# Designing a minibinder for formamidopyrimidine-DNA glycosylase

The target is formamidopyrimidine-DNA glycosylase from Actinomycetota.

Target sequence: MPELPEVETTRRFLVPALEGRTITAVSIRRLRMVRRQARPGDFADRVIGCRIEQIDRHGKFLLAKLSTDVTWVTHLGMSGSVRLAVAGDPEDPHTNVVIRLDDATECRMVDPRTFGFVAAFLPDEMAAGSLAGLGPDALDDLPTTAVLRARMEGRAVPIKPLLLDQAFLAGLGNIYADEVLFRSGIAPSRRAGSLERDEVKRLRGAIRPILEAGLRHGGTSLDDLAYLLPDGRAGDYLSRLMVYGREDRPCRRCGTPIRRAVLRQRSTFWCPECQA

Starting binder sequence: MSREERIEELEQEFLDDLDALVRSGGDRRLFERARRSLRRLLDALTEEERSEEVQDFFDLFEDTGGMPFIPNPKYTEVDIFREYIEVIRRARRR

Structure prediction before any mutation:
Amino acid sequence: MPELPEVETTRRFLVPALEGRTITAVSIRRLRMVRRQARPGDFADRVIGCRIEQIDRHGKFLLAKLSTDVTWVTHLGMSGSVRLAVAGDPEDPHTNVVIRLDDATECRMVDPRTFGFVAAFLPDEMAAGSLAGLGPDALDDLPTTAVLRARMEGRAVPIKPLLLDQAFLAGLGNIYADEVLFRSGIAPSRRAGSLERDEVKRLRGAIRPILEAGLRHGGTSLDDLAYLLPDGRAGDYLSRLMVYGREDRPCRRCGTPIRRAVLRQRSTFWCPECQA
Amino acid sequence: MSREERIEELEQEFLDDLDALVRSGGDRRLFERARRSLRRLLDALTEEERSEEVQDFFDLFEDTGGMPFIPNPKYTEVDIFREYIEVIRRARRR
Repeated sequence: MPELPEVETTRRFLVPALEGRTITAVSIRRLRMVRRQARPGDFADRVIGCRIEQIDRHGKFLLAKLSTDVTWVTHLGMSGSVRLAVAGDPEDPHTNVVIRLDDATECRMVDPRTFGFVAAFLPDEMAAGSLAGLGPDALDDLPTTAVLRARMEGRAVPIKPLLLDQAFLAGLGNIYADEVLFRSGIAPSRRAGSLERDEVKRLRGAIRPILEAGLRHGGTSLDDLAYLLPDGRAGDYLSRLMVYGREDRPCRRCGTPIRRAVLRQRSTFWCPECQA
Repeated sequence: MSREERIEELEQEFLDDLDALVRSGGDRRLFERARRSLRRLLDALTEEERSEEVQDFFDLFEDTGGMPFIPNPKYTEVDIFREYIEVIRRARRR
């Protein structure tokens, strides 16, 4: 699943290609991709003819501000990626949405599982609780240690499930949550309210370096190559993971075999010697 | 109640909560209710039954709950999760 580093990498590719351009055509090849619209035609009707003013991100959502009051929202789901192409170029398998620009560039949503979506929301629809339900962005709006401690106080939920809660902190998923916990030396099963001030400081201090490391390498493309960069290259962070997907392999720091268990419905990887 | 009957009941509870959430356009309280019913369903599964596909299913729900749900009767979120419920059922029957 694309997480903050993959979505931000995608955003950074899209900015020079899309900002300032006018959308001239939309092709919806799979109606499931527009399931968040009241009518199947609403997405195209609302975005065609608009100039793309700014491409933002919050958590795992791409948010394109259009020259009208419409926001074009994209979520990549579990297996989605964005491909940049020129009109007429051969399409990747599972190209589900094609958005053509005034320079014949195409922004293509490739999603074999169709779990992602695109939507064009009016301001009232955006205000109806969408972003109000998301926590602060883990990269661009990371709360202070004191704020994080206050929000964790008294909570019995284990720290990993809390980090995955997009209402608590937006952008972390299974990969980067495990890597953050490894870097901070905190066991994923620790109850959030049990973390001491110094432990919360280490947790907070690990988030940005881990996310930035993912960004520097274009994100993590797993073996299924579901996530790819918009130019079709694989992200390069997989070989640098310290714990995620490394069950029974030696910890890169201490040599102890990496453990795997299911914690609150999620595969969780950690080093039992480095994390407490 | 048999384990299979309990799981079927939990599946229906989640689908009902999800339908209510979708119909509300993304009400935060209904999202939390659906999240709890999904968690109860997944907790009733064995580790083997909680395949990577099942975990992807949970991740999808968690990640998209903060954006509006505007119903599309033909291709609703409920239909996607019904497909995943069928994957879980097949895995249990083996």

All structures here are predictions, and every statement about binding is inferred from them rather than measured.

## Helix 4 and the loop before it

What happens when the binder's helix 4 changes from E to D at position 83?

Predicted binding is much weaker than for the starting design. E83 forms a salt bridge with target R32, whereas the variant cannot be placed reliably on the target. Aspartate keeps the charge but is one carbon shorter, so reach may matter here.

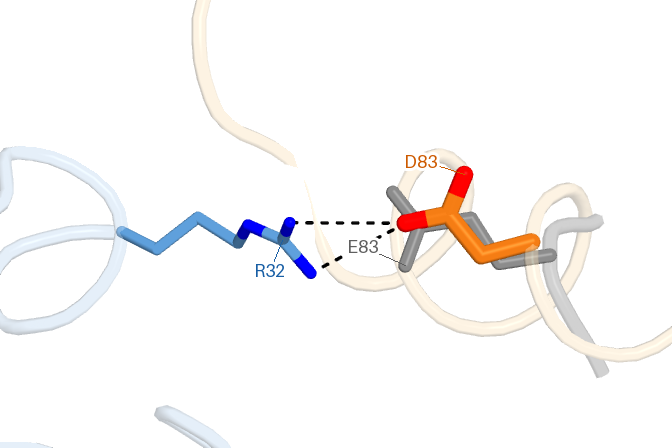
E to D at position 83 near target R32, with the old side chain gray, the new one orange and target residues blue. These views use one predicted model apiece and draw its polar contacts as dashes; the text counts only contacts that most of the models share.

How does K to replace the loop's aromatic ring fare, F to K at position 69?

It weakens predicted binding. F69 rests against target R36, but lysine finds no lasting contact, and binder P68 loses its backbone hydrogen bond to R36. A positive side chain is probably a poor neighbor for this arginine.

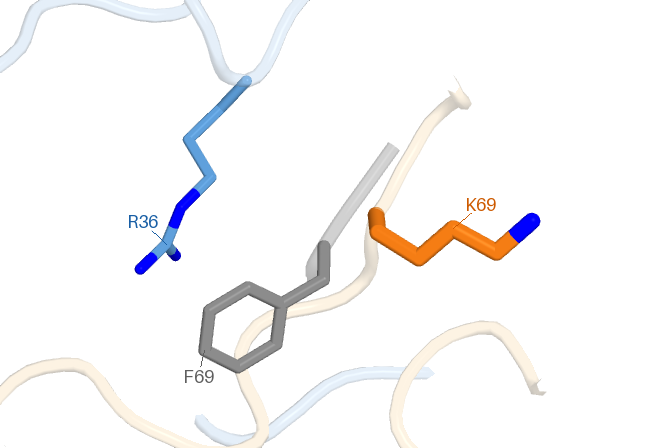
F to K at position 69, with target R36.

What about F to L at position 69?

Predicted binding is weaker. Leucine still touches target R36, but binder T64 loses its hydrogen bond to that residue and binder M67 leaves target V73. Together with the lysine variant, this suggests that a flat aromatic ring suits the arginine in a way that hydrophobicity alone does not.

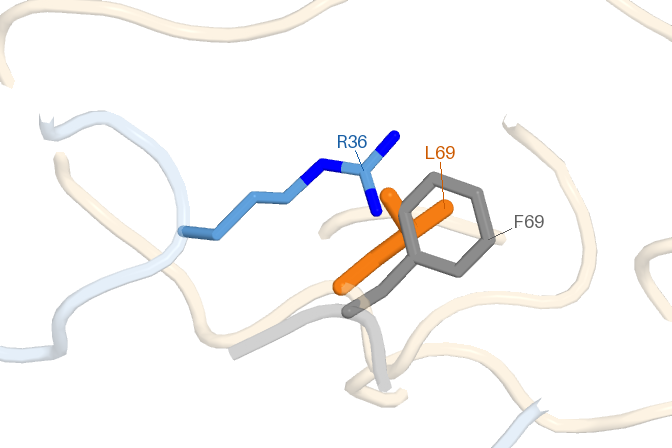
F to L at position 69, with target R36.

What does E to N at position 77 do in helix 4?

The variant is predicted to bind much more weakly. E77 lies against target R35 and forms salt bridges with R35 and R36. With the shorter, neutral asparagine, no dependable pose emerges, which suggests that pairing with these arginines helps anchor the binder.

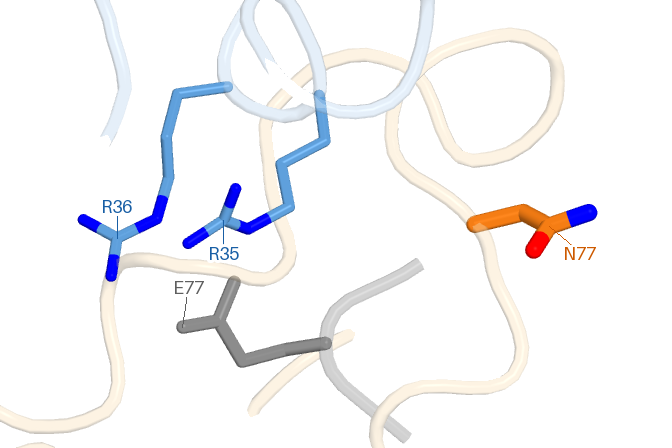
E to N at position 77, overlaid on the earlier design's pose, with target R35 and R36.

How does the loop respond to P to A at position 68?

Predicted binding weakens. P68 sits against target F121 and S130, and its backbone hydrogen-bonds to target R36. Alanine trades these contacts for a backbone hydrogen bond to S130. Proline's ring probably supplies both packing surface and a constraint on the loop's shape.

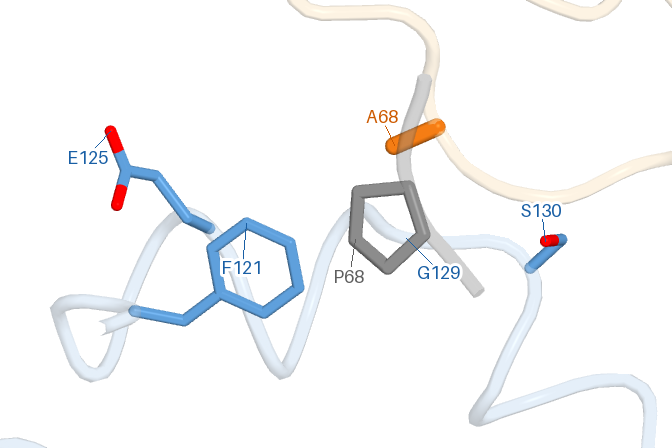
P to A at position 68, with target F121, E125, G129 and S130.

And E to N at position 83?

This gives much weaker predicted binding. Asparagine cannot make glutamate's salt bridge with target R32, and the binder's placement becomes uncertain. Both replacements here are shorter, so length may be important, and the effect of losing the charge cannot be separated from it.

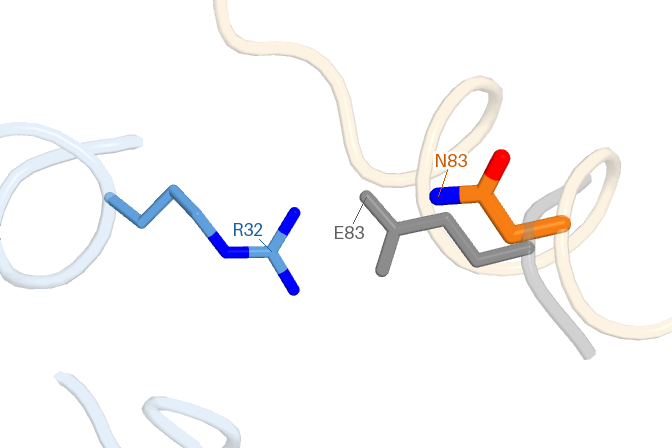
E to N at position 83, with target R32.

## Helix 3 and the adjoining part of helix 4

What follows from D to N at position 56, in helix 3?

Predicted binding is much stronger, and this variant becomes the best design so far. Asparagine keeps aspartate's contact with target M78 but gives up its salt bridge with target R113. Elsewhere, binder L60, D63 and M67 gain contacts with target G77, H75 and M126, respectively, while binder D59 and T64 lose hydrogen bonds. A neutral amide may be easier to bury beside methionine than a charge, though the contacts do not fully explain so large a gain.

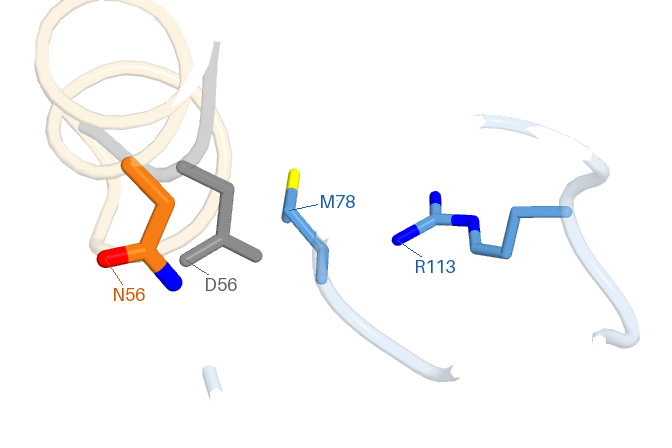
D to N at position 56, with target M78 and R113.

With N56 in place, what is the effect of Q to E at position 55?

Predicted binding is about the same, so Q55 stays. Glutamate preserves the hydrogen bonds to target S267 and its backbone, and remains against target R266, while its packing shifts from target Q265 to S267. The added charge forms no salt bridge, and these similarly shaped side chains seem to do the same job.

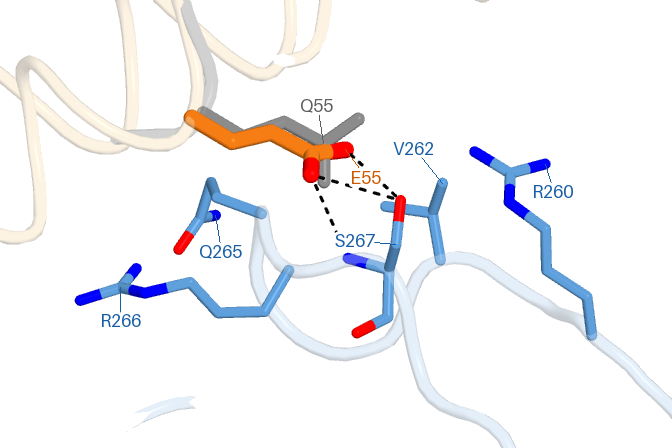
Q to E at position 55, with target R260, V262, Q265, R266 and S267.

What comes of Y to F at position 84, in helix 4?

The substitution strengthens predicted binding and is carried forward with N56. In the best design so far, Y84 lies against target M78 and F115. Phenylalanine has no consistent target contact, although binder M67 gains one with target F121. Removing a hydroxyl near a nonpolar patch might help, but the contacts leave the gain unexplained.

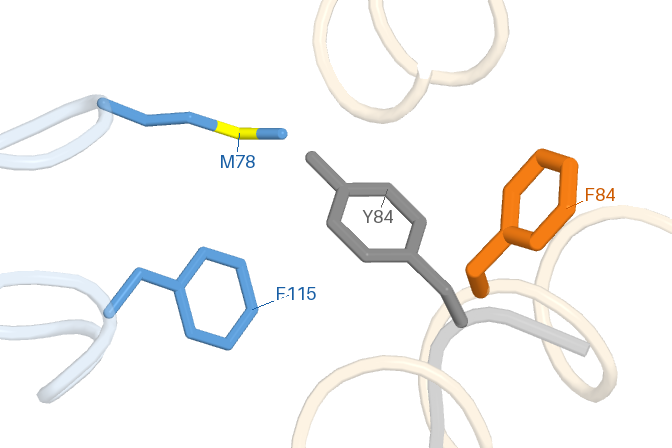
Y to F at position 84, with target M78 and F115.

How does helix 3 take E to F at position 62?

Predicted binding is much weaker than for the design carrying N56 and F84. E62 only grazes target Q166 and R266, yet the variant has no reliable pose. Such light contacts do not account for the drop, though a bulky nonpolar ring may fit badly at this polar edge.

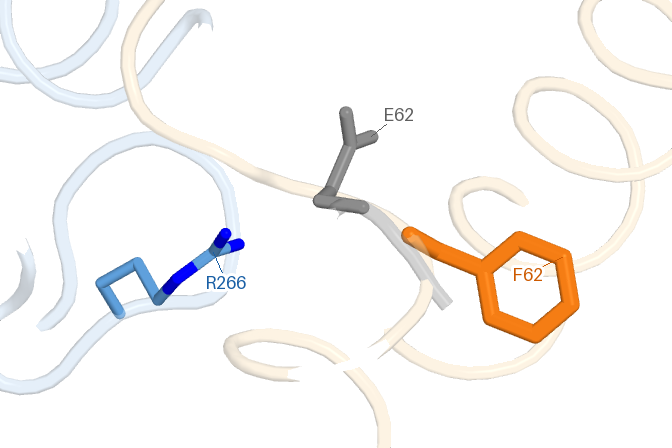
E to F at position 62, overlaid on the earlier design's pose, with target R266.

## The loop along target R35 to A38

What does N to Q at position 72 change?

The prediction is for weaker binding. N72 touches target R35 and hydrogen-bonds to the backbone of target Q37. The longer glutamine bonds to the backbone of target V34 instead and adds contacts with target A38 and P40. The extra contacts apparently do not make up for moving the hydrogen bond.

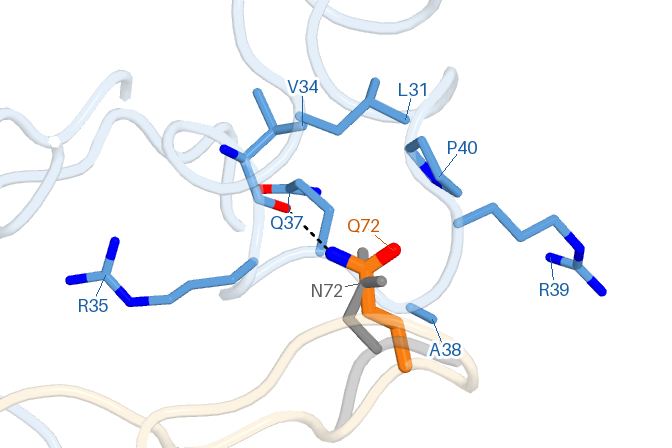
N to Q at position 72, with target L31, V34, R35, Q37, A38, R39 and P40.

How does I to S at position 70 turn out?

Predicted binding becomes much weaker. I70 nestles against target A38, F121 and E125. Serine hydrogen-bonds to the backbone of target Q37 and A38 but loses F121 and E125, and binder M67 loses its backbone hydrogen bond to target R36. Nonpolar bulk seems to be worth more here than new polar bonds.

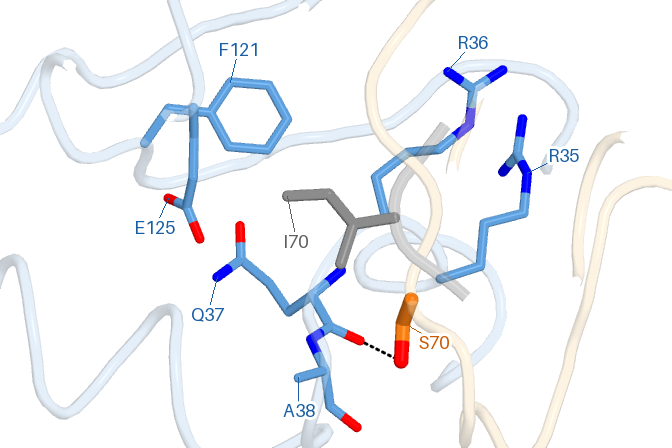
I to S at position 70, with target R35, R36, Q37, A38, F121 and E125.

## Around target F115 and R32

What results from L to H at position 60, in helix 3?

Predicted binding is weaker. L60 fits against target M1, G77, M78 and F115, while histidine retains only M78 and F115. A flat, polar ring probably fills this largely nonpolar site less well than branched leucine.

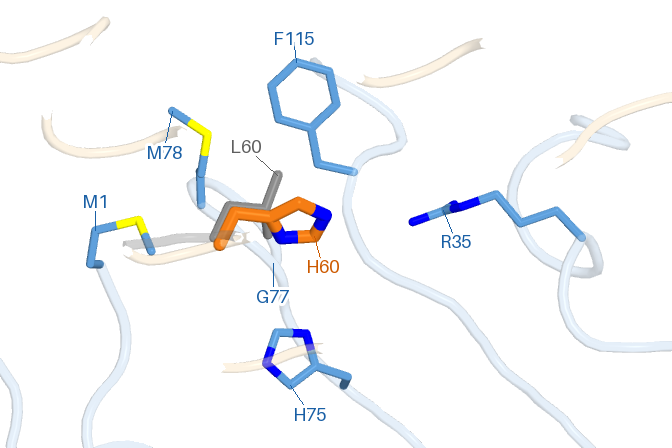
L to H at position 60, with target M1, R35, H75, G77, M78 and F115.

What about I to T at position 80, in helix 4?

Much weaker binding is predicted. I80 lies against target R35 and F115. Threonine keeps F115 and hydrogen-bonds to target R32 and R35, but binder L60 and M67 lose their contacts with target G77 and M126. As at position 70, a smaller polar residue appears to be a poor exchange for isoleucine's packing.

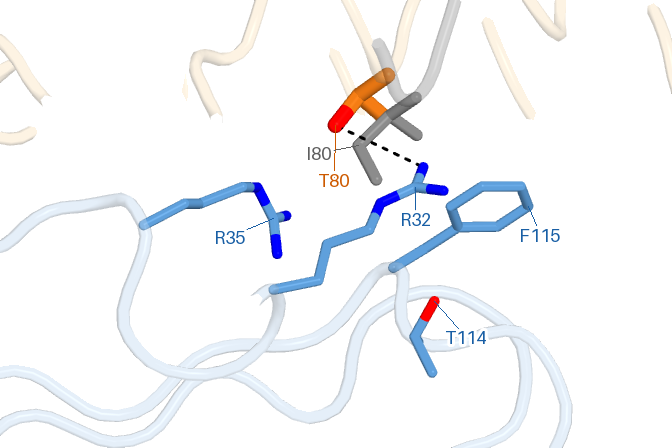
I to T at position 80, with target R32, R35, T114 and F115.

How does Y to I at position 75 affect the loop?

It leaves predicted binding weaker. Both side chains touch target L31 and R32, so the direct contacts do not explain the difference. Tyrosine's broad ring may cover the arginine better, and binder M67 also loses target M126 in this variant.

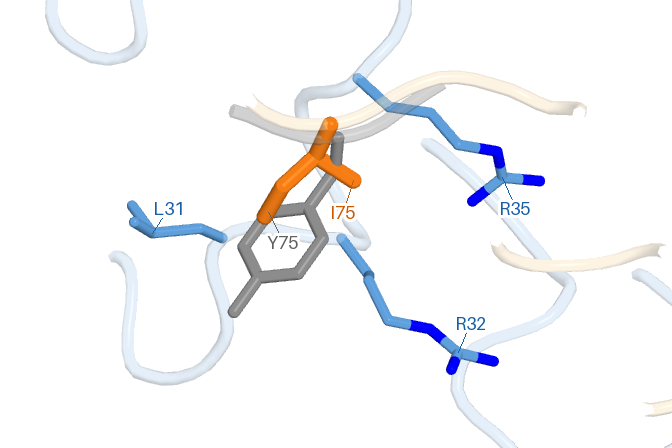
Y to I at position 75, with target L31, R32 and R35.

What happens with L to W at position 60?

The variant has much weaker predicted binding. Tryptophan keeps target M78 and F115 and adds a hydrogen bond to the F115 backbone, but loses target M1 and G77. Binder P68 also loses its backbone hydrogen bond to target R36. Histidine gives up the same direct contacts, suggesting that the site fits leucine's shape better than either ring.

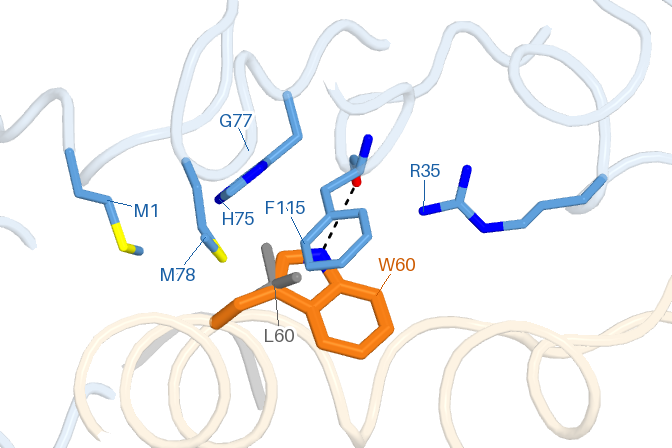
L to W at position 60, with target M1, R35, H75, G77, M78 and F115.

## The interface as a whole

The best design overall carries D to N at position 56 and Y to F at position 84. Its modelled interface is confident, and its predicted binding is much stronger than that of the starting design.

Final binder sequence: MSREERIEELEQEFLDDLDALVRSGGDRRLFERARRSLRRLLDALTEEERSEEVQNFFDLFEDTGGMPFIPNPKYTEVDIFREFIEVIRRARRR

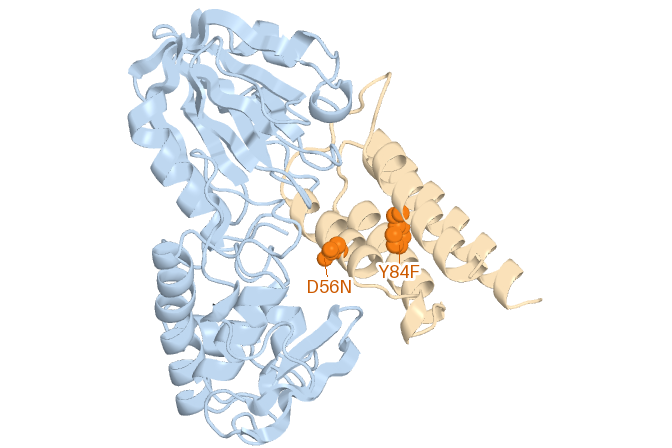
The final complex, with the target pale blue, the binder pale orange and the side chains that differ from the start as orange spheres.

What does this target want from a binder?

The predictions favor glutamates at binder positions 77 and 83, facing target R35, R36 and R32. Around target M78 and F115, they favor leucine at 60, isoleucine at 80, neutral asparagine at 56 and phenylalanine over tyrosine at 84. In the loop, they favor proline at 68, isoleucine at 70, asparagine at 72 and aromatic rings at 69 and 75, beside target arginines.

Position 55 accepts glutamine or glutamate. Binder D59 and D63 pair with target R266 and K60, and binder M67 fills a hydrophobic patch around target F61, V73 and F117, though these binder positions remain untested.

The predictions argue against shortening the glutamates at 77 and 83, placing lysine at 69, putting rings at 60 or 62, and trading snug nonpolar packing for extra hydrogen bonds.